Designing a minibinder against a bacterial restriction endonuclease subunit S

The surface our binder covers is mostly helical, with a few stretches of loop and a mixture of hydrophobic, polar and charged side chains. It belongs to subunit S of a bacterial restriction endonuclease, and the sequence used may be just one domain of that protein.

Target sequence: MKLGEIGIFLSSLTGKIKEDFEQGNAKYIPYKNVYKNTFIDIRSLEKVNVREEEKQNTVKKGDILFTISSETPEEAGMSSVLADEIKDCYVNSFCSLFRFNSLSDKNIYFYGYLLRHHTIREYFRKTAQGSTRFNLSRESFKNLSFLVPKLEEQQKIADCLLSLDEKIDAETEQVAQLQQHKKGLLQQLLV

Starting binder, 63 residues: MRRRISLEEAFEAMEKIGETLSDELIYNALEQLARRARGASAFIAERLQKLAEIYRERREARR

This is the structural model for those sequences.
């Protein structure tokens, strides 16, 4: 299937100036959040002022954010899935917002892993255009092609990968805590 | 939609998943997880690598 056949692209924040950022009651998802995370980290949002009369698109659970303008081709087309409900949240201008036409046969966690698969990463890396900034056209996103299993299999795969991912994250955090404790003990010994 | 399972249940389920059109995806994801796990747990990393080899062999048999 092609990405352009299963959803639509909505515009990110437009017309904002420097003074609109770091203030206001609205939030936006910064570029690094999309680039770094397979699933949007809702603890890493920034403030933005968006007036009521502005017709800007907010994000919804199940939306996919893609990087579209980057300093390296390796960063182009990096995906992140919004897996949480959140109000009054917008997307930075270097990313695009994709919304599925229907989620009835789709597991959004499966799509989080799918869209970061190396074949898809190579497609975006090769199609990005530029020399100092690398950009992806809307057509390049719409023509992204992939195969997906039925929903039941998507769920089985996602459940397994998420559980493994969570266990690795927990072990990584435990190692980091032990390393910090070791550092503290070594400083005590050097007194 | 999301169902939480234990680590052992996840390993058992992955070993028992039959042939799927997603074998390439699963192989890639397991390889990435194994690389990350090497910094945290050799036991988890080794088990993930063994699972990845199962999917790699299935993928190659299909080509």
């Amino acid at each position: 299937m092609k990405l352009g056949e299963i959803g639509i692209f909505l515009s990110s924040l437009t017309g904002k100036i420097k003074e609109d950022f770091e203030q206001g009651n609205a939030k936006y998802i910064p570029y690094k959040n999309v680039y770094k995370n397979t699933f949007i980290d809702i603890r890493s949002l920034e403030k933005v002022n968006v007036r009521e009369e502005e017709k800007q698109n907010t994000v919804k659970k199940g939306d996919i954010l893609f990087t579209i303008s980057s300093e390296t081709p390796e960063e182009a087309g990096m995906s992140s899935v919004l897996a949480d409900e959140i109000k009054d949240c917008y997307v930075n201008s270097f990313c695009s917002l994709f919304r599925f036409n229907s989620l009835s046969d789709k597991n959004i966690y499966f799509y989080g892993y799918l869209l970061r698969h190396h074949t898809i990463r190579e497609y975006f890396r090769k199609t990005a255009q530029g020399s100092t900034r690398f950009n992806l056209s809307r057509e390049s996103f719409k023509n992204l092609s992939f195969l997906v299993p039925k929903l039941e299999e998507q769920q089985k795969i996602a459940d397994c990968l998420l559980s493994l991912d969570e266990k690795i994250d927990a072990e990584t955090e435990q190692v980091a805590q032990l390393q910090q404790h070791k550092k503290g003990l070594l400083q005590q010994l050097l007194v | 939609m999301r169902r939480r399972i234990s680590l052992e249940e996840a390993f058992e389920a992955m070993e028992k998943i039959g042939e799927t059109l997603s074998d390439e995806l699963i192989y890639n994801a397991l390889e990435q997880l194994a690389r990350r796990a090497r910094g945290a747990s050799a036991f988890i990393a080794e088990r993930l690598q063994k699972l990845a080899e199962i999917y790699r062999e299935r993928r190659e048999a299909r080509r």

Every structure and outcome here is a computed prediction, with no affinity measurement behind it. A script chooses the edits, and each candidate is made from and compared with the best design so far, which we call the template.

1. What does R4→K do in the binder's opening loop? Predicted binding is essentially unchanged, so the starting design remains the template. That design has no reliably modelled position on the target, and in the candidate K4 makes no lasting contact. Exchanging one long, positive side chain for another appears to offer nothing new to hold on to.

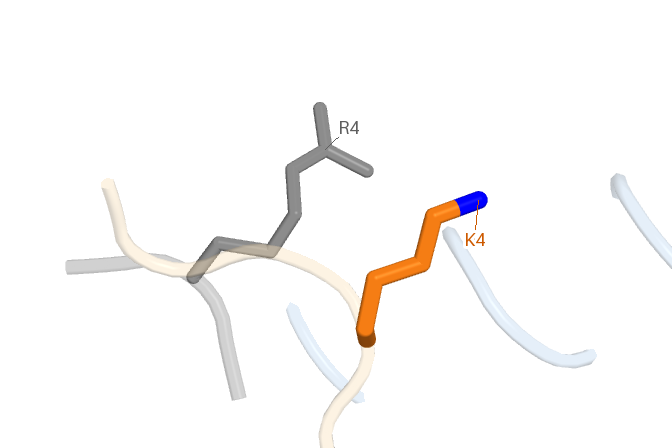
R4→K, with the old binder overlaid on the new pose and no target residue near enough to draw; close-ups show old side chains in gray, new ones in orange and target residues in blue. Only one of the repeated predictions is pictured each time, with dashes for its possible hydrogen bonds; only those that persist from model to model count as bonds in the text.

2. How does the binder respond to A10→P in its first helix together with I26→T in its second? The pair is predicted to impair binding and is dropped. Neither template nor candidate docks convincingly, so contacts cannot tell us why. Proline tends to disrupt helices and threonine offers less hydrophobic surface than isoleucine, so either could be responsible.

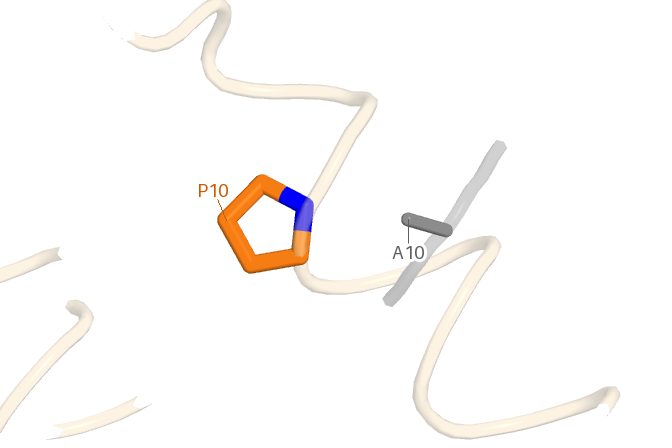
A10→P, with the old binder overlaid on the new pose and no target residue near enough to draw.

3. What about N28→D in the second helix? This edit is predicted to improve binding, and the candidate becomes the template. Where there was no dependable pose, D28 now rests against the target's H117 and hydrogen-bonds to the backbone of H118. Aspartate is about the size of asparagine but negatively charged and a stronger hydrogen-bond acceptor, which plausibly helps it anchor beside these histidines.

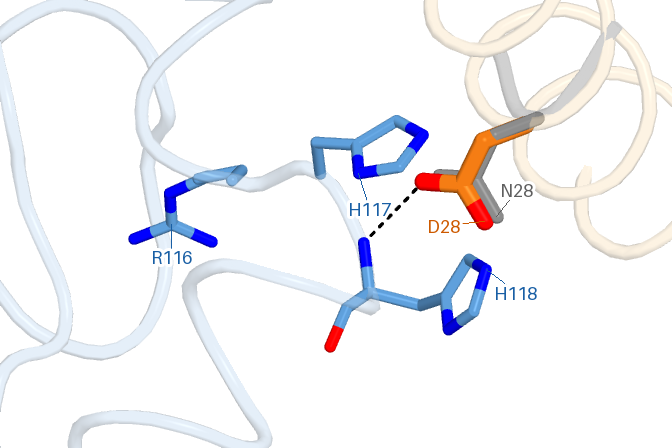
N28→D with target residues R116, H117 and H118.

4. Suppose we make A40→Y, at the end of that helix? Predicted binding is severely impaired, and we keep alanine. A40 sits against the target's E171 and T172, whereas the tyrosine candidate has no trustworthy pose at all. The likely reason is space: an aromatic ring cannot fit where a methyl group lies close against a target helix.

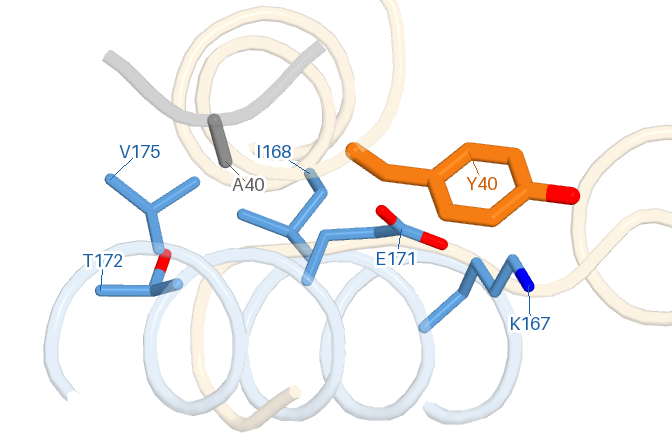
A40→Y overlaid on the earlier design's pose, with target residues including I168, E171 and T172.

5. And next door, in the loop, what comes of S41→N? It is predicted to improve binding and joins the template. Serine has no consistent contact with the target, but asparagine touches E171 and forms a hydrogen bond with it. The longer side chain probably brings a donor, its amide, within reach of the glutamate.

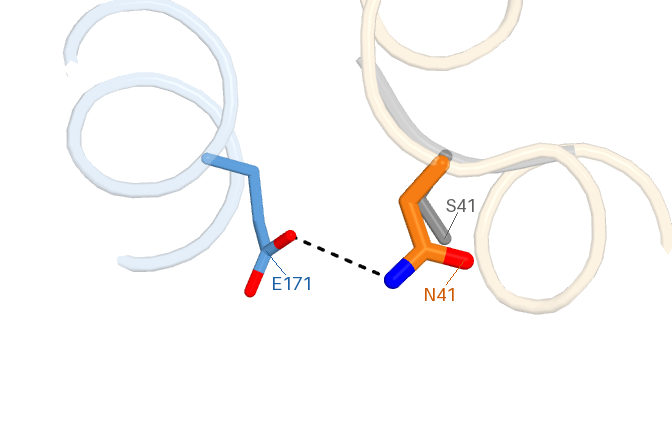
S41→N with target residue E171.

6. Does I44→L, in the third helix, make a difference? The prediction is that it improves binding, so L44 is carried forward. I44 lies against the target's K167 and E171, while L44 only grazes K167 and I168. Elsewhere the binder's T20 loses its hydrogen bond to the target's E153, and the binder's E19 settles against E153 despite their like charges. These contacts do not explain the gain, though leucine's greater liking for helices might contribute.

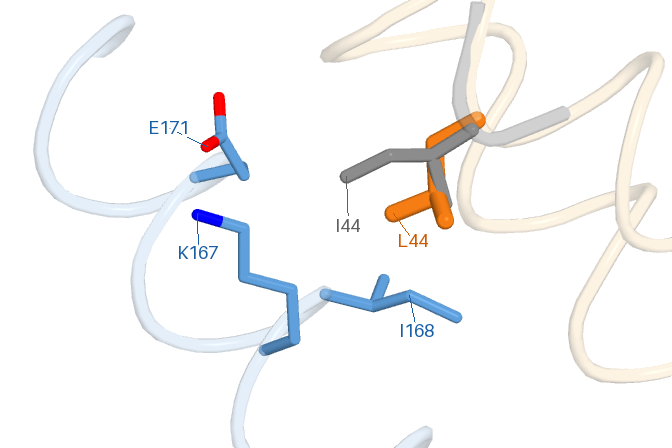
I44→L with target residues K167, I168 and E171.

7. What happens with the same exchange in the second helix, I26→L? It is predicted to impair binding greatly, and isoleucine stays. Both residues contact the target's I157. Farther off, the binder's L21 gains contact with V148, and its L7 loses contact with L164. So modest a rearrangement hardly accounts for so large a penalty. Perhaps isoleucine's branching near the backbone matters to how the helices sit together, but that is conjecture.

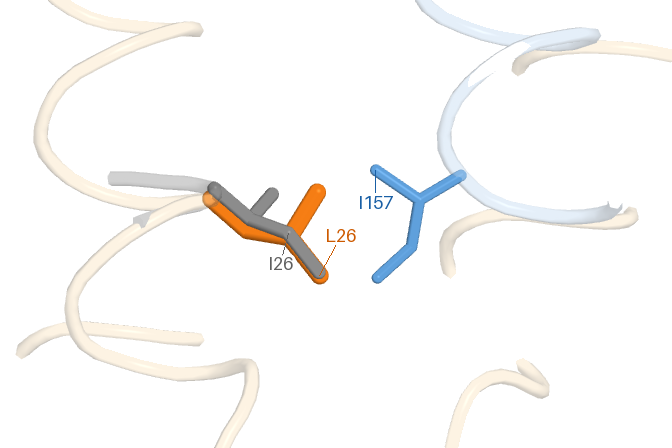
I26→L with target residue I157.

8. What if R4→K returns, now with M14→L in the first helix? Together they are predicted to improve binding, and both enter the template. R4 by now has a salt bridge to the target's E166, which K4 gives up, while L14 lies against C160 just as methionine does. The binder's T20 regains its hydrogen bond to E153, L25 meets the target's Y113, and I17 eases away from I157. E19 also withdraws from E153, plausibly relieving charge repulsion. We cannot credit either edit alone, since R4→K was tested singly only on a different template.

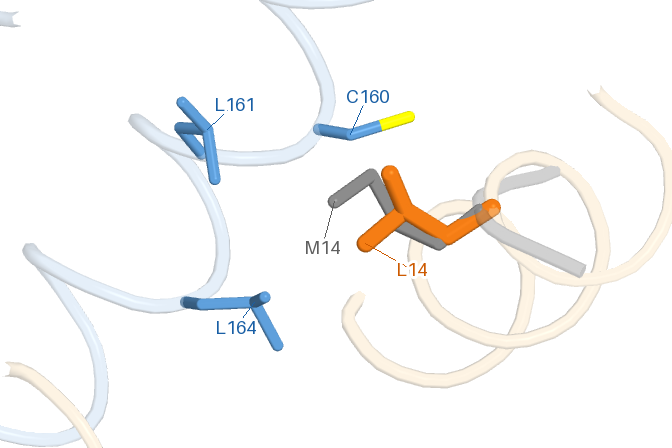
M14→L with target residues C160, L161 and L164.

9. How do R3→K in the opening loop and L7→V in the first helix fare? The combination is predicted to improve binding and gives us a new template. K3 keeps the hydrogen bond that R3 makes through its backbone to the target's D159. L7 touches the target's L164 and K167; V7 retains K167, leaves L164 and makes a backbone hydrogen bond to S163. The binder's N41 also renews its contact with E171. A shorter side chain may let the backbone approach more closely, although the two edits are never separated.

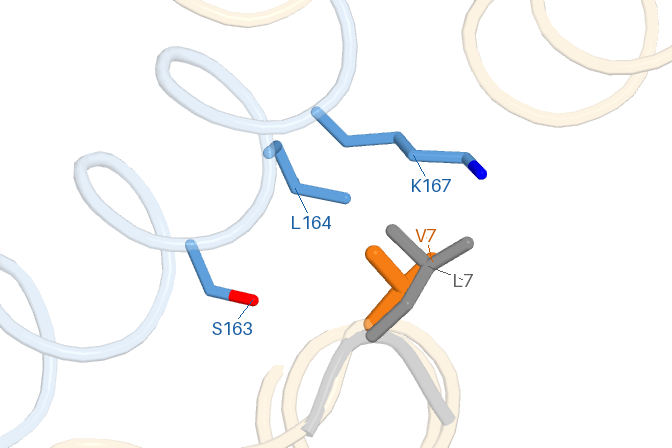
L7→V with target residues S163, L164 and K167.

10. What follows from R2→P in the opening loop plus E24→D in the second helix? Predicted binding stays about level, and the template stands. Proline preserves the contact with the target's L162 and adds Y109, but forfeits arginine's salt bridge to E166. D24 keeps the backbone hydrogen bond to the target's H117 and adds another bond to that histidine. Gains and losses may cancel, or none may matter much.

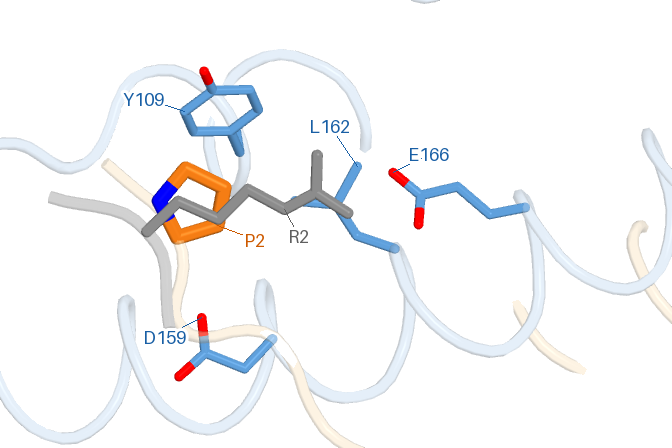
R2→P with target residues Y109, D159, L162 and E166.

11. And if E24→D is paired instead with I5→Y, also in the opening loop? This candidate is predicted to impair binding, and neither edit is kept. Like isoleucine, Y5 lies on the target's D159 and C160 and hydrogen-bonds through its backbone to S163. D24 shows only the original backbone bond to H117, and the binder's S6 loses its own backbone bond to S163. The bulky ring may be displacing the loop, but E24→D is never tested alone, so the blame is uncertain.

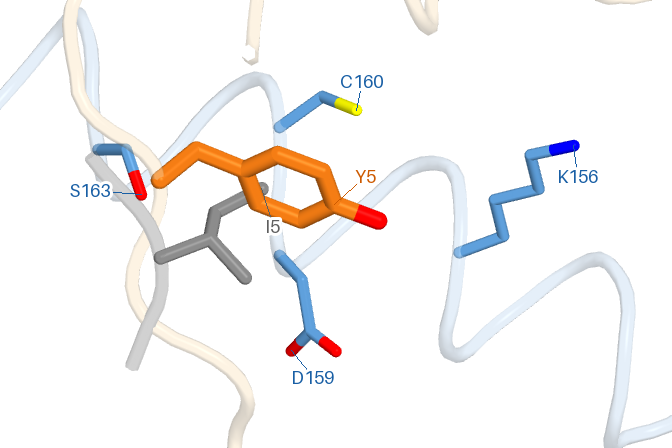
I5→Y with target residues K156, D159, C160 and S163.

12. Where does L30→R, in the second helix, take us? It is predicted to impair binding heavily and is discarded. L30 only brushes the target's L164, yet with arginine no credible pose remains. Leucine may be supporting the binder's own core, or a charge may be unwelcome beside this hydrophobic patch. A residue with little target contact is not necessarily free to change.

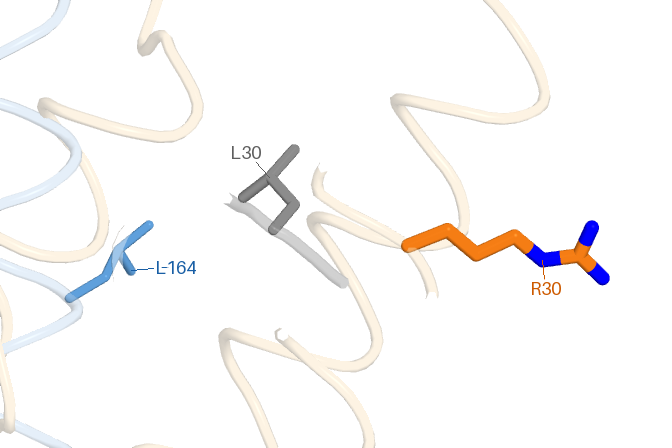
L30→R overlaid on the earlier design's pose, with target residue L164.

13. What is the effect of I17→L, in the loop after the first helix? Binding is predicted to be much the same, so I17 remains. Either side chain makes only glancing contact with the target's I157. The binder's L21 slips off L147 and its N41 off E171 at no evident cost, which suggests that those contacts are peripheral.

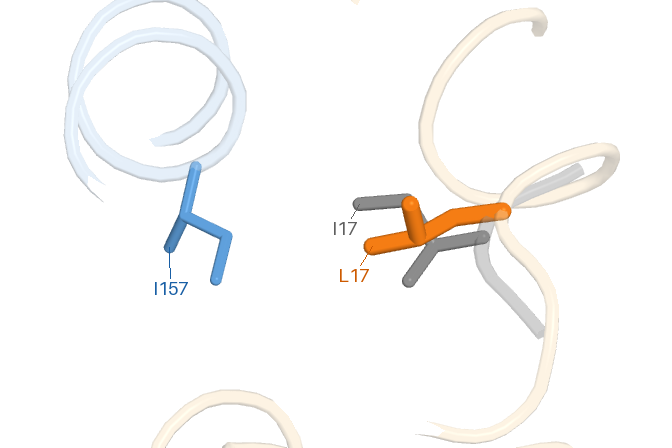
I17→L with target residue I157.

14. Further along that loop, what does L21→V bring? There is no appreciable change in predicted binding, and the template keeps leucine. L21 covers the target's L147 and V148, whereas valine covers V148 and P149. This hydrophobic stretch of target loop seems to accept either side chain, with one contact traded for another.

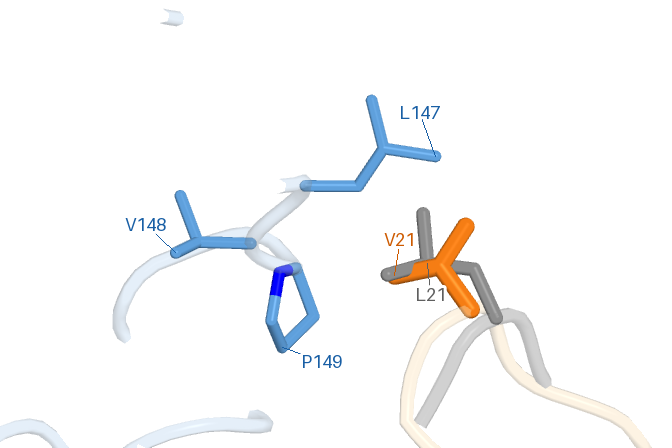
L21→V with target residues L147, V148 and P149.

15. What do we get from D28→Y in the second helix? Tyrosine is predicted to impair binding, so aspartate is retained. Both touch the target's H117 and H118, but Y28 lacks the hydrogen bonds that D28 now makes to the backbone and side chain of H118. Taken with the earlier asparagine, this suggests that the site favors a compact, negatively charged acceptor.

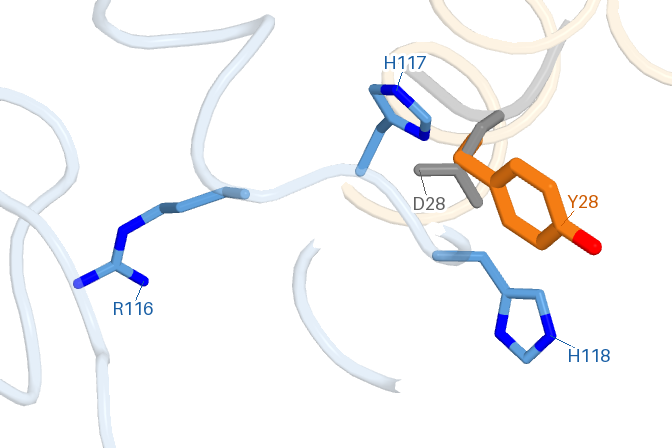
D28→Y with target residues R116, H117 and H118.

16. How does L48→Y play out in the third helix? The edit is predicted to impair binding sharply and is not adopted. L48 rests on the target's L164; tyrosine keeps that contact, reaches I168 and hydrogen-bonds to the L164 backbone. The binder's V7 and I17 gain contact with L164 and I157 respectively, and its Q32 bonds to the backbone of R116, while L25 loses Y113. The added contacts do not explain the decline, but the ring may force a less favorable fit overall.

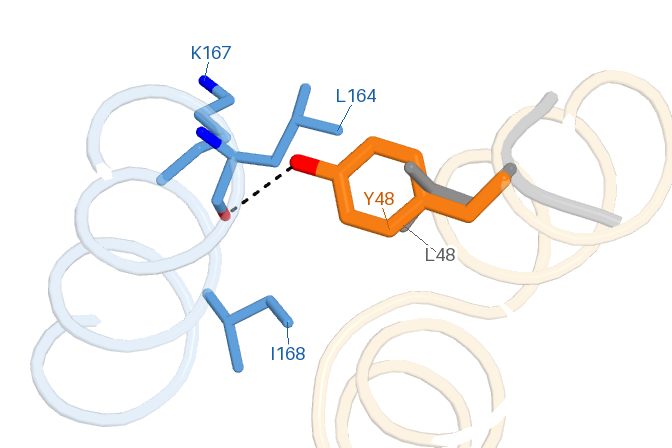
L48→Y with target residues L164, K167 and I168.

The best design overall is candidate 9, which carries R3→K, R4→K, L7→V, M14→L, N28→D, S41→N and I44→L. It is predicted to bind far better than the starting design, and its interface is modelled with confidence.

Final binder: MRKKISVEEAFEALEKIGETLSDELIYDALEQLARRARGANAFLAERLQKLAEIYRERREARR

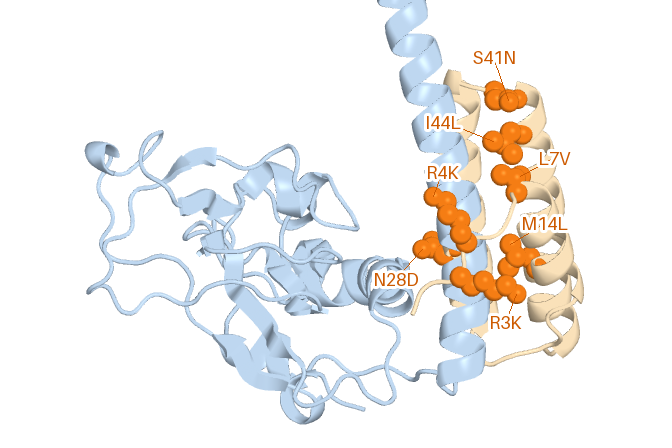
The whole final complex, with the target in pale blue, the binder in pale orange and side chains that differ from the start as orange spheres.

So what does this target want from a binder? The predictions favor hydrophobic cover along its helix from I157 to I168: binder I26 on I157, A10 and L14 on C160, A29 on L161, and F11, L33 and L48 around L164. Binder L25 covers the neighboring F110, Y113 and L114, while position 21 takes leucine or valine against V148.

Around that center, they favor well-placed polar groups: aspartate at binder position 28 for the target's H117 and H118, and asparagine at 41 near E171. The final model also has salt bridges from binder R36 to D165 and D169, never tested by an edit, and backbone hydrogen bonds from binder positions 3, 5, 6 and 7 to D159 or S163. Leucine is preferred at 44, for reasons the contacts leave open.

The predictions argue for keeping position 40 small and position 26 isoleucine, and against arginine at 30 or tyrosine at 28, 40, 48 and possibly 5. On this surface, they favor side chains that fit closely over larger ones that merely touch more.